# Fitting an antibody to a NIPSNAP domain-containing protein

How can an antibody cover a nonpolar patch while accommodating the mixed charges around it? This site on a NIPSNAP domain-containing protein from Actinomycetes presents a proline-phenylalanine-proline loop among helices bearing both acidic and basic side chains.

Target: MSMIKIKVSRVRPEKVDRLKAWLAEGMRRADEIRETFVNEGVTHEQGLLLSTADGPVFVYVVECADYEAAAKAFRDSPFPIDAEHKAVLAEVLDGEVEAPLLLDVRL

Starting antibody Fv: VH: QVQLVQSGAEVKKPGASVKVSCKASGYTFTDYAINWMRQAPGQGLEWMGWINPSTRVTKYADKFQGRVTFTLDTSISTAYMELSRLRSDDTAVYYCARQDRDSSDFDYWGQGTLVTVSS VL: DVVMTQSPLSLPVTLGQPASISCRSSQSPSFDNGIAYLHWYLQKPGQSPQLLIYKASNRASGVPDRFSGSGSGTDFTLKISRVEAEDVGVYYCMQSRRYPFTFGQGTKLEIK

Modelled complex:
């Protein structure tokens, strides 16, 4: 049984173009990303950039069996693309935004 | 202190298999991938692949795909490399090494295991 | 495969003198931001390799400051400011950006 996890983070305003460039690079390297899904137990991921009154926000959506396991697998990943991804996120993100789960209905 | 201790030297005939062990200590075994390399006598280093102990996912260099298998026993913090259908040009010292999670270098290496393949 | 080419392959050096080893990759081991997944190892006689430099220019723990790494793009350099007897061995560069991970041929450093 899968779950959906959504992570919301502030983006440094001067790094928006860097984040967009990285996400575009990810789309070009989707085969590499799909290979990491086996390691993470992920079946689908999406990244969205929102413009808000308080600045840019990155919304990461992931479908997986167990998010805590997926997060650990990403953190500990031996894949080069994940090392690149961690470095970019450290450069461009500026803190997590609280997004409590208030409704969770499944079949 | 991080340490990787490998099994002892092996002598094999062509066509046989060999299984080399790599026992880790001094860190959380499931937090780091174990890579395998080999070095033929008087030659350079060649990467064979890695295994992630937390997920058991493996990556094999294409050259070894179909002949090499990486396995684990997490209860004793040990990784294994098995190479089958041995040839004389598989004679080498085999190394395990821990892959750093952020920089993807090999920060700790086992002492090496000499595998000799001769008729 | 990314081919890592070292020069020289043999490097005789007088004690106390500097040494420099070149590593060239057939494809860049760097991210778009210039961070290179290029590492240097020393294999002393009869020993397993040990990490000296990671990500082109960072010294590993316990490595003397006479060792330094530099480079960008496809050209990387390891320098030893003053060679000591314990520096004898074979030096390898390695890239870990692209599969398969590949090593240079090695540079054997010897004391004249």
């Amino acid at each position: 049984m899968s779950m959906i996890k959504i992570k919301v983070s502030r983006v440094r305003p001067e790094k928006v173009d860097r984040l967009k460039a990285w996400l575009a690079e990810g789309m070009r390297r989707a085969d590499e990303i799909r290979e990491t899904f086996v390691n993470e137990g992920v079946t689908h991921e999406q990244g969205l950039l929102l413009s808000t009154a308080d600045g840019p926000v990155f919304v990461y959506v992931v479908e997986c069996a167990d998010y805590e396991a997926a997060a650990k697998a990403f953190r500990d990943s031996p894949f080069p693309i994940d090392a690149e991804h961690k470095a970019v996120l450290a450069e461009v993100l500026d803190g997590e935004v609280e997004a409590p789960l208030l409704l969770d209905v499944r079949l | 202190q991080v340490q990787l201790v490998q099994s002892g030297a092996e002598v094999k005939k062509p066509g046989a298999s060999v299984k080399v062990s790599c026992k880790a200590s001094g860190y959380t075994f499931t937090d780091y991938a174990i890579n395998w390399m080999r070095q033929a006598p008087g030659q350079g280093l060649e990467w064979m692949g890695w295994i992630n102990p937390s997920t058991r996912v493996t990556k094999y260099a294409d050259k070894f795909q179909g002949r090499v298998t990486f396995t684990l026993d997490t209860s004793i913090s040990t990784a294994y490399m098995e190479l089958s259908r041995l040839r004389s040009d598989d004679t080498a010292v085999y190394y395990c090494a821990r892959q750093d999670r952020d920089s993807s270098d090999f920060d700790y290496w086992g002492q090496g295991t000499l595998v000799t393949v001769s008729s | 495969d990314v081919v890592m080419t070292q020069s020289p392959l043999s490097l005789p050096v007088t004690l106390g003198q500097p040494a420099s080893i070149s590593c060239r990759s057939s494809q860049s081991p760097s991210f778009d931001n210039g961070i290179a997944y290029l590492h240097w190892y020393l294999q002393k006689p009869g020993q397993s390799p040990q990490l000296l430099i990671y990500k082109a220019s960072n010294r590993a723990s316990g490595v003397p400051d006479r060792f330094s790494g530099s480079g960008s793009g496809t050209d990387f350099t390891l320098k030893i400011s003053r060679v000591e007897a314990e520096d004898v061995g074979v030096y390898y560069c390695m890239q870990s950006r692209r599969y398969p991970f590949t090593f240079g041929q090695g540079t054997k450093l010897e004391i004249k």

Numbering is sequential along each chain. All structures and outcomes here are model predictions, untested by experiment. Each step makes one change to the reference, the best design so far, beginning with the starting Fv.

## Step 1

Problem: What does V to K at heavy-chain position 57, in CDR-H2, do?

Solution: Predicted affinity is about the same. Valine rests against target V38 and N39, whereas lysine keeps only V38. Light-chain Y99 gains a hydrogen bond to the target P78 backbone, perhaps compensating. Valine stays.

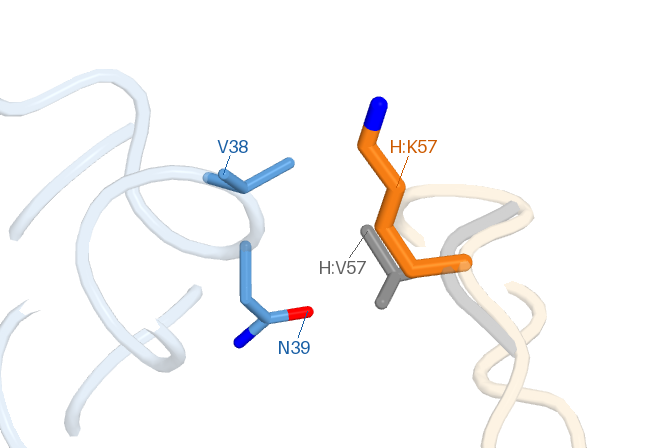
Heavy-chain V to K at position 57 beside target V38 and N39, with the old side chain gray, the new one orange and target residues blue. Throughout, dashed lines are the polar contacts of just the one model drawn; the discussion ignores those that don't recur across predictions.

## Step 2

Problem: How does W to Y at heavy-chain position 50, in CDR-H2, fare?

Solution: Computed binding goes down sharply. Tryptophan covers target P78 and F79, while the tyrosine variant cannot be placed reliably. The smaller ring may cover this nonpolar pair poorly. Tryptophan is retained.

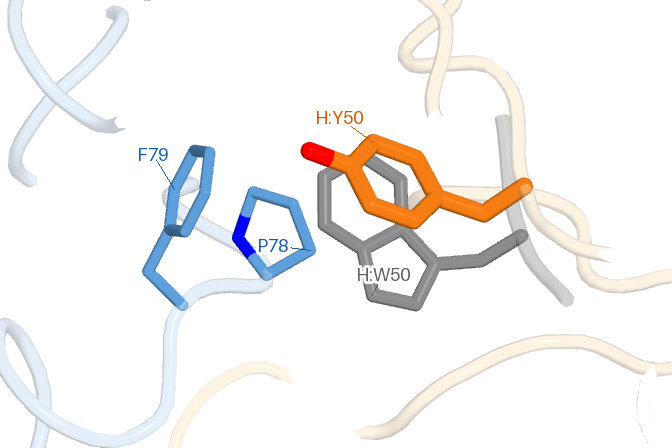
Heavy-chain W to Y at position 50, with target P78 and F79.

## Step 3

Problem: What follows from S to R at heavy-chain position 104, in CDR-H3?

Solution: The predicted loss is large, so serine stays. Serine only grazes target A83, and arginine yields no dependable binding geometry. A long, charged side chain plausibly fits badly beside this nonpolar surface.

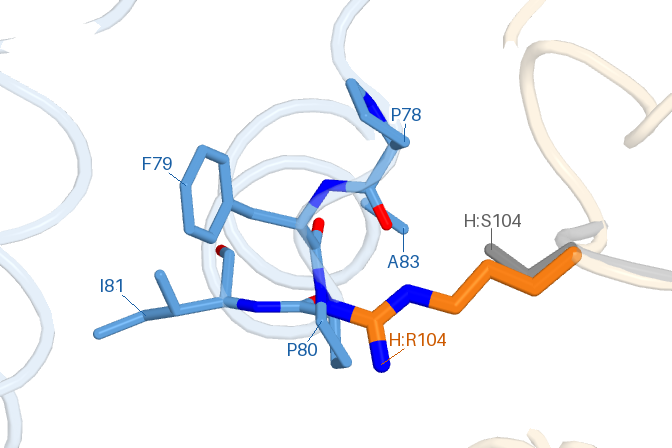
Heavy-chain S to R at position 104, overlaid on the reference pose, with target P78, F79, P80, I81 and A83.

## Step 4

Problem: What is the effect of T to N at heavy-chain position 30, in CDR-H1?

Solution: Computed binding holds about steady, and the reference stands. Threonine brushes target K72 and D76, and asparagine only K72, suggesting that neither contributes much.

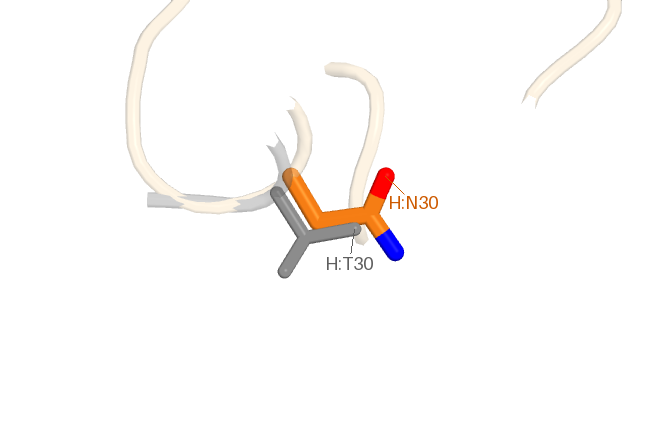
Heavy-chain T to N at position 30, with no target residue near enough to draw.

## Step 5

Problem: How does W to L at heavy-chain position 50 compare?

Solution: Predicted affinity is lower, so tryptophan remains. Its packing against target P78 and F79 gives way to an uncertain pose, suggesting that nonpolar character alone is insufficient. The contacts do not explain why leucine costs less than tyrosine.

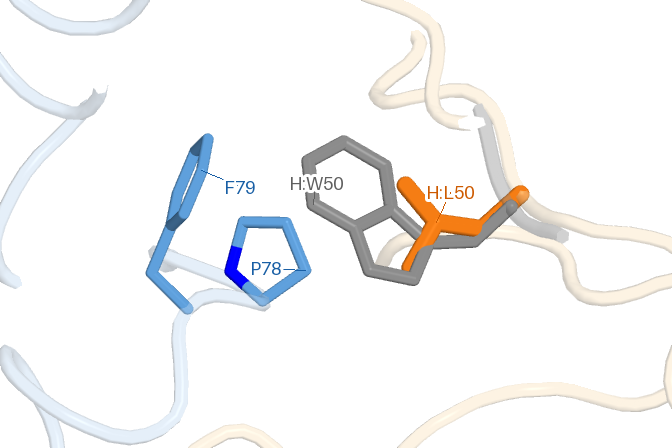
Heavy-chain W to L at position 50, with target P78 and F79.

## Step 6

Problem: What happens with T to Q at heavy-chain position 55, in CDR-H2?

Solution: Predicted affinity is essentially unchanged. Both residues lie against target N39. Glutamine loses threonine's hydrogen bond to it but reaches target A73, possibly an even trade. Threonine stays.

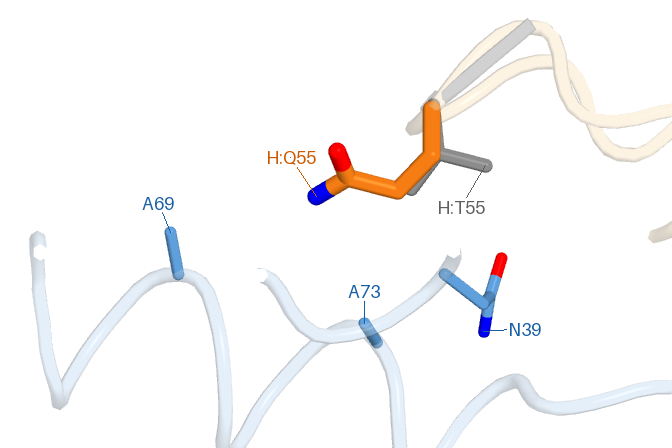
Heavy-chain T to Q at position 55, with target N39, A69 and A73.

## Step 7

Problem: What does S to I at heavy-chain position 104 do?

Solution: Computed binding goes up, and this variant becomes the reference. Where serine scarcely reaches target A83, isoleucine packs against it. A branched hydrocarbon probably suits alanine's methyl group better than a small hydroxyl does.

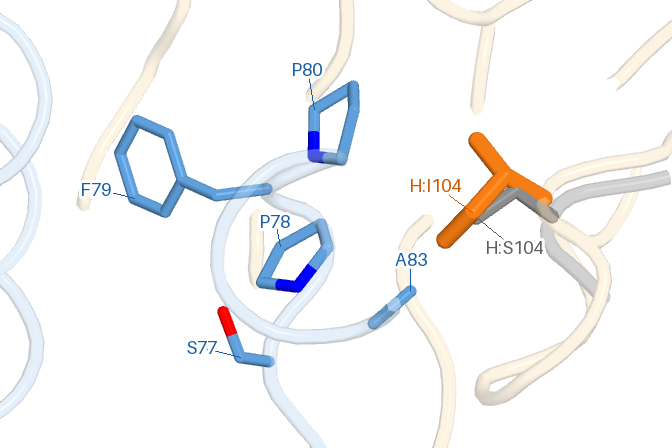
Heavy-chain S to I at position 104, with target S77 through P80 and A83.

## Step 8

Problem: How does T to Y at heavy-chain position 55 fare?

Solution: It brings a predicted loss and is dropped. Tyrosine touches target N39 and A73, exchanging threonine's hydrogen bond to N39 for one to the target A69 backbone. Glutamine loses the same bond without penalty, so the rigid ring may be the difficulty.

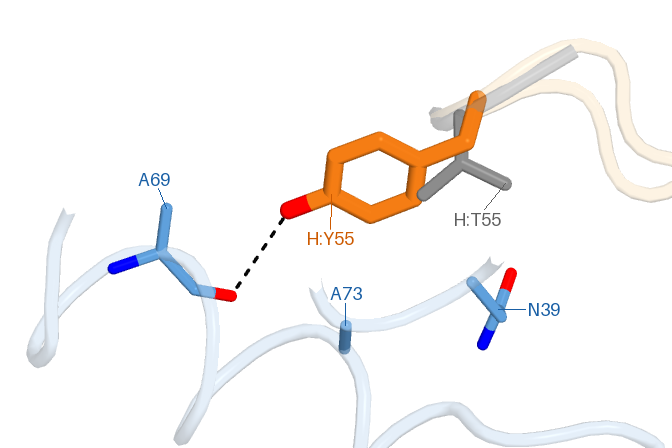
Heavy-chain T to Y at position 55, with target N39, A69 and A73.

## Step 9

Problem: What follows from I to Y at heavy-chain position 104?

Solution: Predicted affinity is lower, so isoleucine stays. Tyrosine keeps the contact with target A83, spreads over P78, F79 and P80, and hydrogen-bonds to the S77 and F79 backbones. However, target K86 loses its salt bridge with heavy-chain D102 and its hydrogen bond with the heavy-chain R101 backbone. The ring may displace CDR-H3.

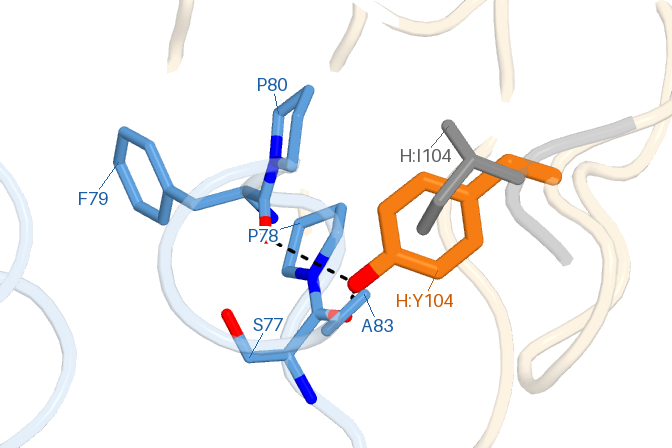
Heavy-chain I to Y at position 104, with target S77 through P80 and A83.

## Step 10

Problem: What is the effect of F to L at light-chain position 101, in CDR-L3?

Solution: There is no clear predicted gain or loss. Phenylalanine meets target P80 and leucine makes no lasting contact, so this packing appears dispensable. The reference keeps phenylalanine.

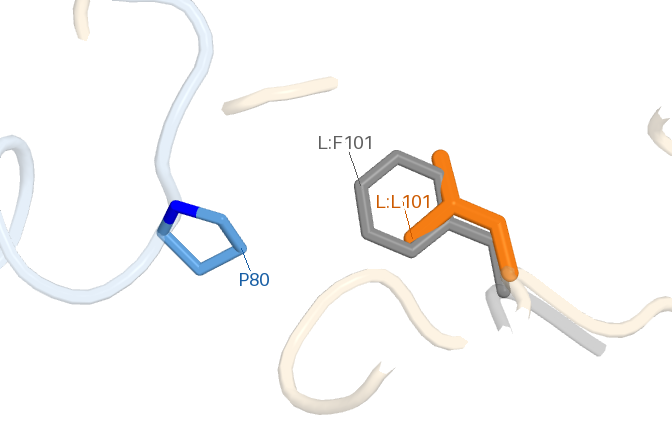
Light-chain F to L at position 101, with target P80.

## Step 11

Problem: How does R to S at heavy-chain position 101, in CDR-H3, compare?

Solution: Predicted affinity is higher, and serine joins the reference. Arginine forms a salt bridge with target D76 but sits near the positive target R75. Serine gives up that bridge and hydrogen-bonds to the R75 backbone, while still touching D76 and bonding to target K86 through its own backbone. Reduced repulsion and the new bond probably outweigh the lost bridge.

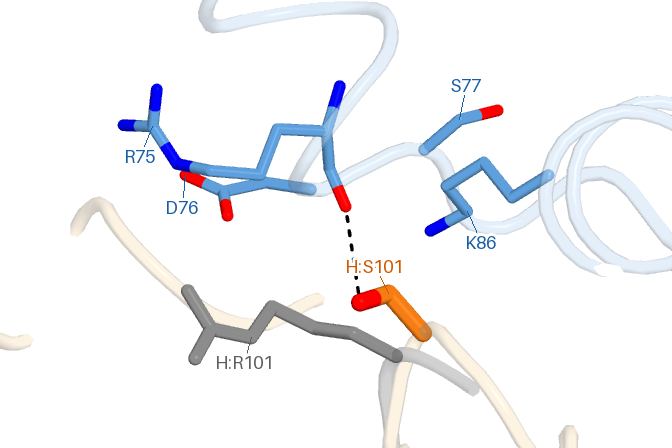
Heavy-chain R to S at position 101, with target R75, D76, S77 and K86.

## Step 12

Problem: What happens with S to Y at heavy-chain position 101?

Solution: Computed binding goes down steeply, and serine is kept. Tyrosine leans on target R75 and D76 but loses the hydrogen bonds to R75 and K86. New packing between heavy-chain K59 and target E35 apparently cannot compensate.

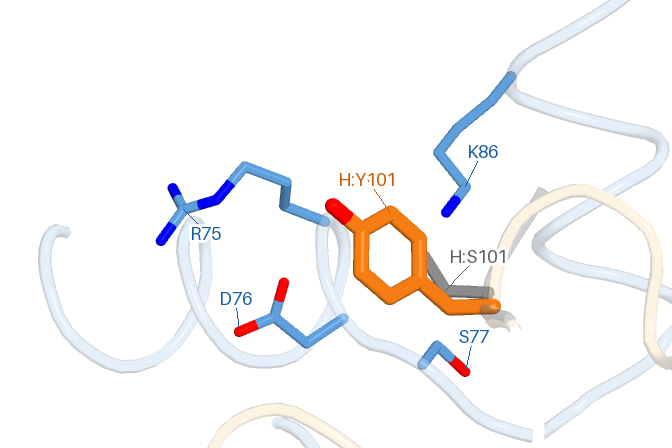
Heavy-chain S to Y at position 101, with target R75, D76, S77 and K86.

## Step 13

Problem: What does S to L at heavy-chain position 101 do?

Solution: A large predicted loss leaves serine in place. Leucine still touches target D76, but both hydrogen bonds disappear, as does the salt bridge from heavy-chain D102 to target K86. Heavy-chain K59 and light-chain Y99 gain packing against target E35 and F79, respectively, yet the polar links seem to matter more.

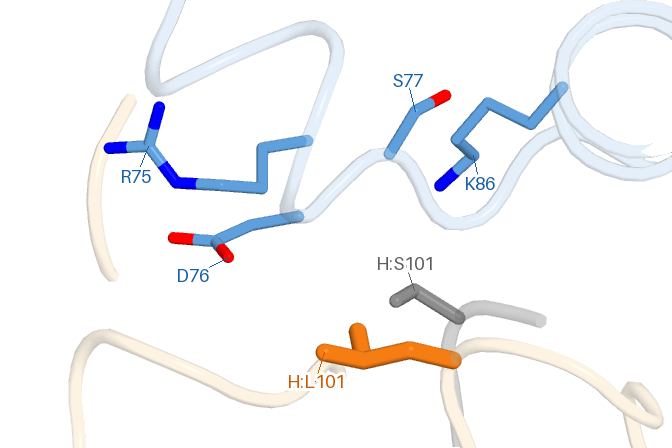
Heavy-chain S to L at position 101, with target R75, D76, S77 and K86.

## Step 14

Problem: How does I to F at heavy-chain position 104 fare?

Solution: Predicted affinity is far lower, so isoleucine remains. In this reference it contacts target P80 and A83. Phenylalanine adds S77, P78 and F79, and light-chain Y99 also gains contacts with that target loop. But heavy-chain S101 loses both hydrogen bonds, and heavy-chain D102 its salt bridge with target K86. As with tyrosine, bulk seems to unseat the neighboring residues.

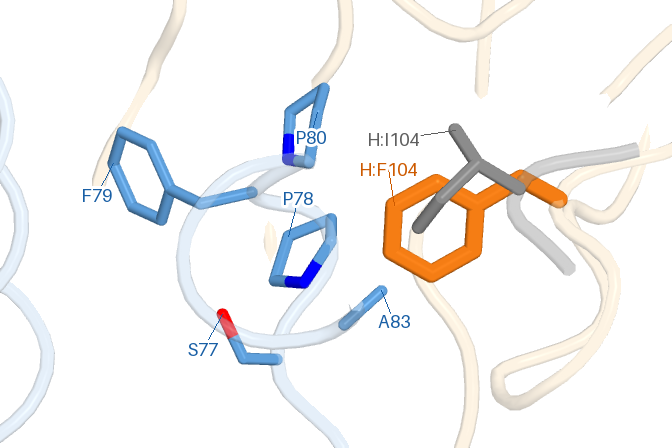
Heavy-chain I to F at position 104, with target S77 through P80 and A83.

## Step 15

Problem: What follows from I to P at light-chain position 35, in CDR-L1?

Solution: A predicted gain makes this the reference. Isoleucine only skims target A87, whereas proline settles against it. Light-chain F31 also leaves target E84 and gains A21 and E25. Proline restricts the backbone and may reshape the loop, though that effect cannot be separated from its direct contact.

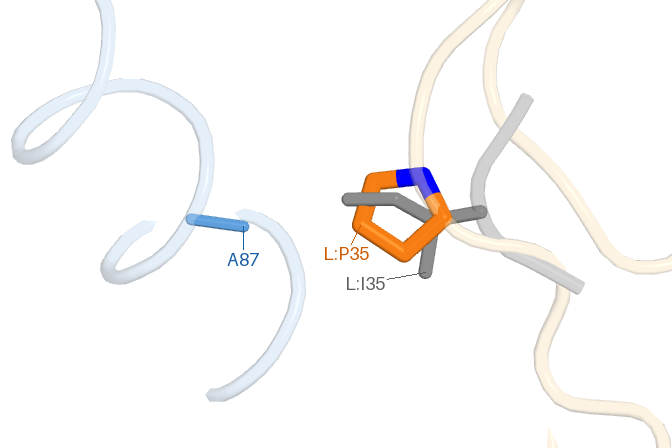
Light-chain I to P at position 35, with target A87.

## What this target wants

The best design combines heavy-chain I104 and S101 with light-chain P35, and its predicted affinity is far higher than that of the starting Fv.

Final Fv: VH: QVQLVQSGAEVKKPGASVKVSCKASGYTFTDYAINWMRQAPGQGLEWMGWINPSTRVTKYADKFQGRVTFTLDTSISTAYMELSRLRSDDTAVYYCARQDSDSIDFDYWGQGTLVTVSS VL: DVVMTQSPLSLPVTLGQPASISCRSSQSPSFDNGPAYLHWYLQKPGQSPQLLIYKASNRASGVPDRFSGSGSGTDFTLKISRVEAEDVGVYYCMQSRRYPFTFGQGTKLEIK

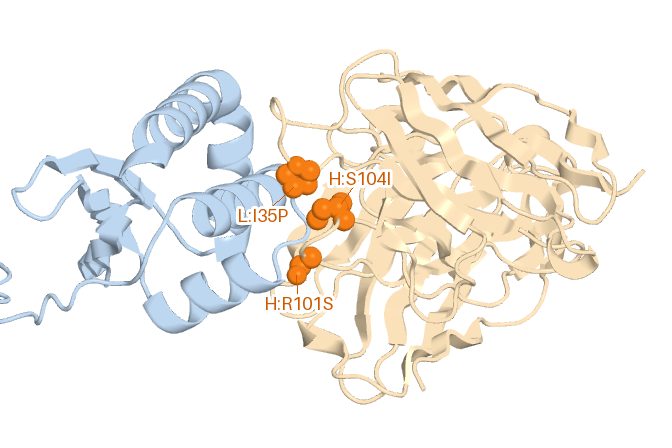
The final complex, with the target pale blue, the binder pale orange and side chains that differ from the start as orange spheres.

The predictions favor nonpolar side chains of fitting size around the target loop: a broad tryptophan at heavy-chain position 50 over P78 and F79, and a medium-sized isoleucine at heavy-chain position 104 against P80 and A83. Nearby, they favor a small, polar serine at heavy-chain position 101, bonded to target R75 and K86, and an intact salt bridge from heavy-chain D102 to K86.

On the light chain, they favor proline at position 35 against target A87. In the final model, light-chain F31 also covers target R18, A21, W22 and E25, while salt bridges join light-chain D32 to target R18 and light-chain R97 to target E25 and E84. No step tests those three binder residues directly.

The changes tried at heavy-chain positions 30 and 57 and light-chain position 101 matter little. On the heavy chain, the predictions argue against tyrosine or leucine at 50, tyrosine at 55, large side chains at 101, and arginine or aromatic rings at 104. Above all, they disfavor extra packing that costs the polar links to target K86.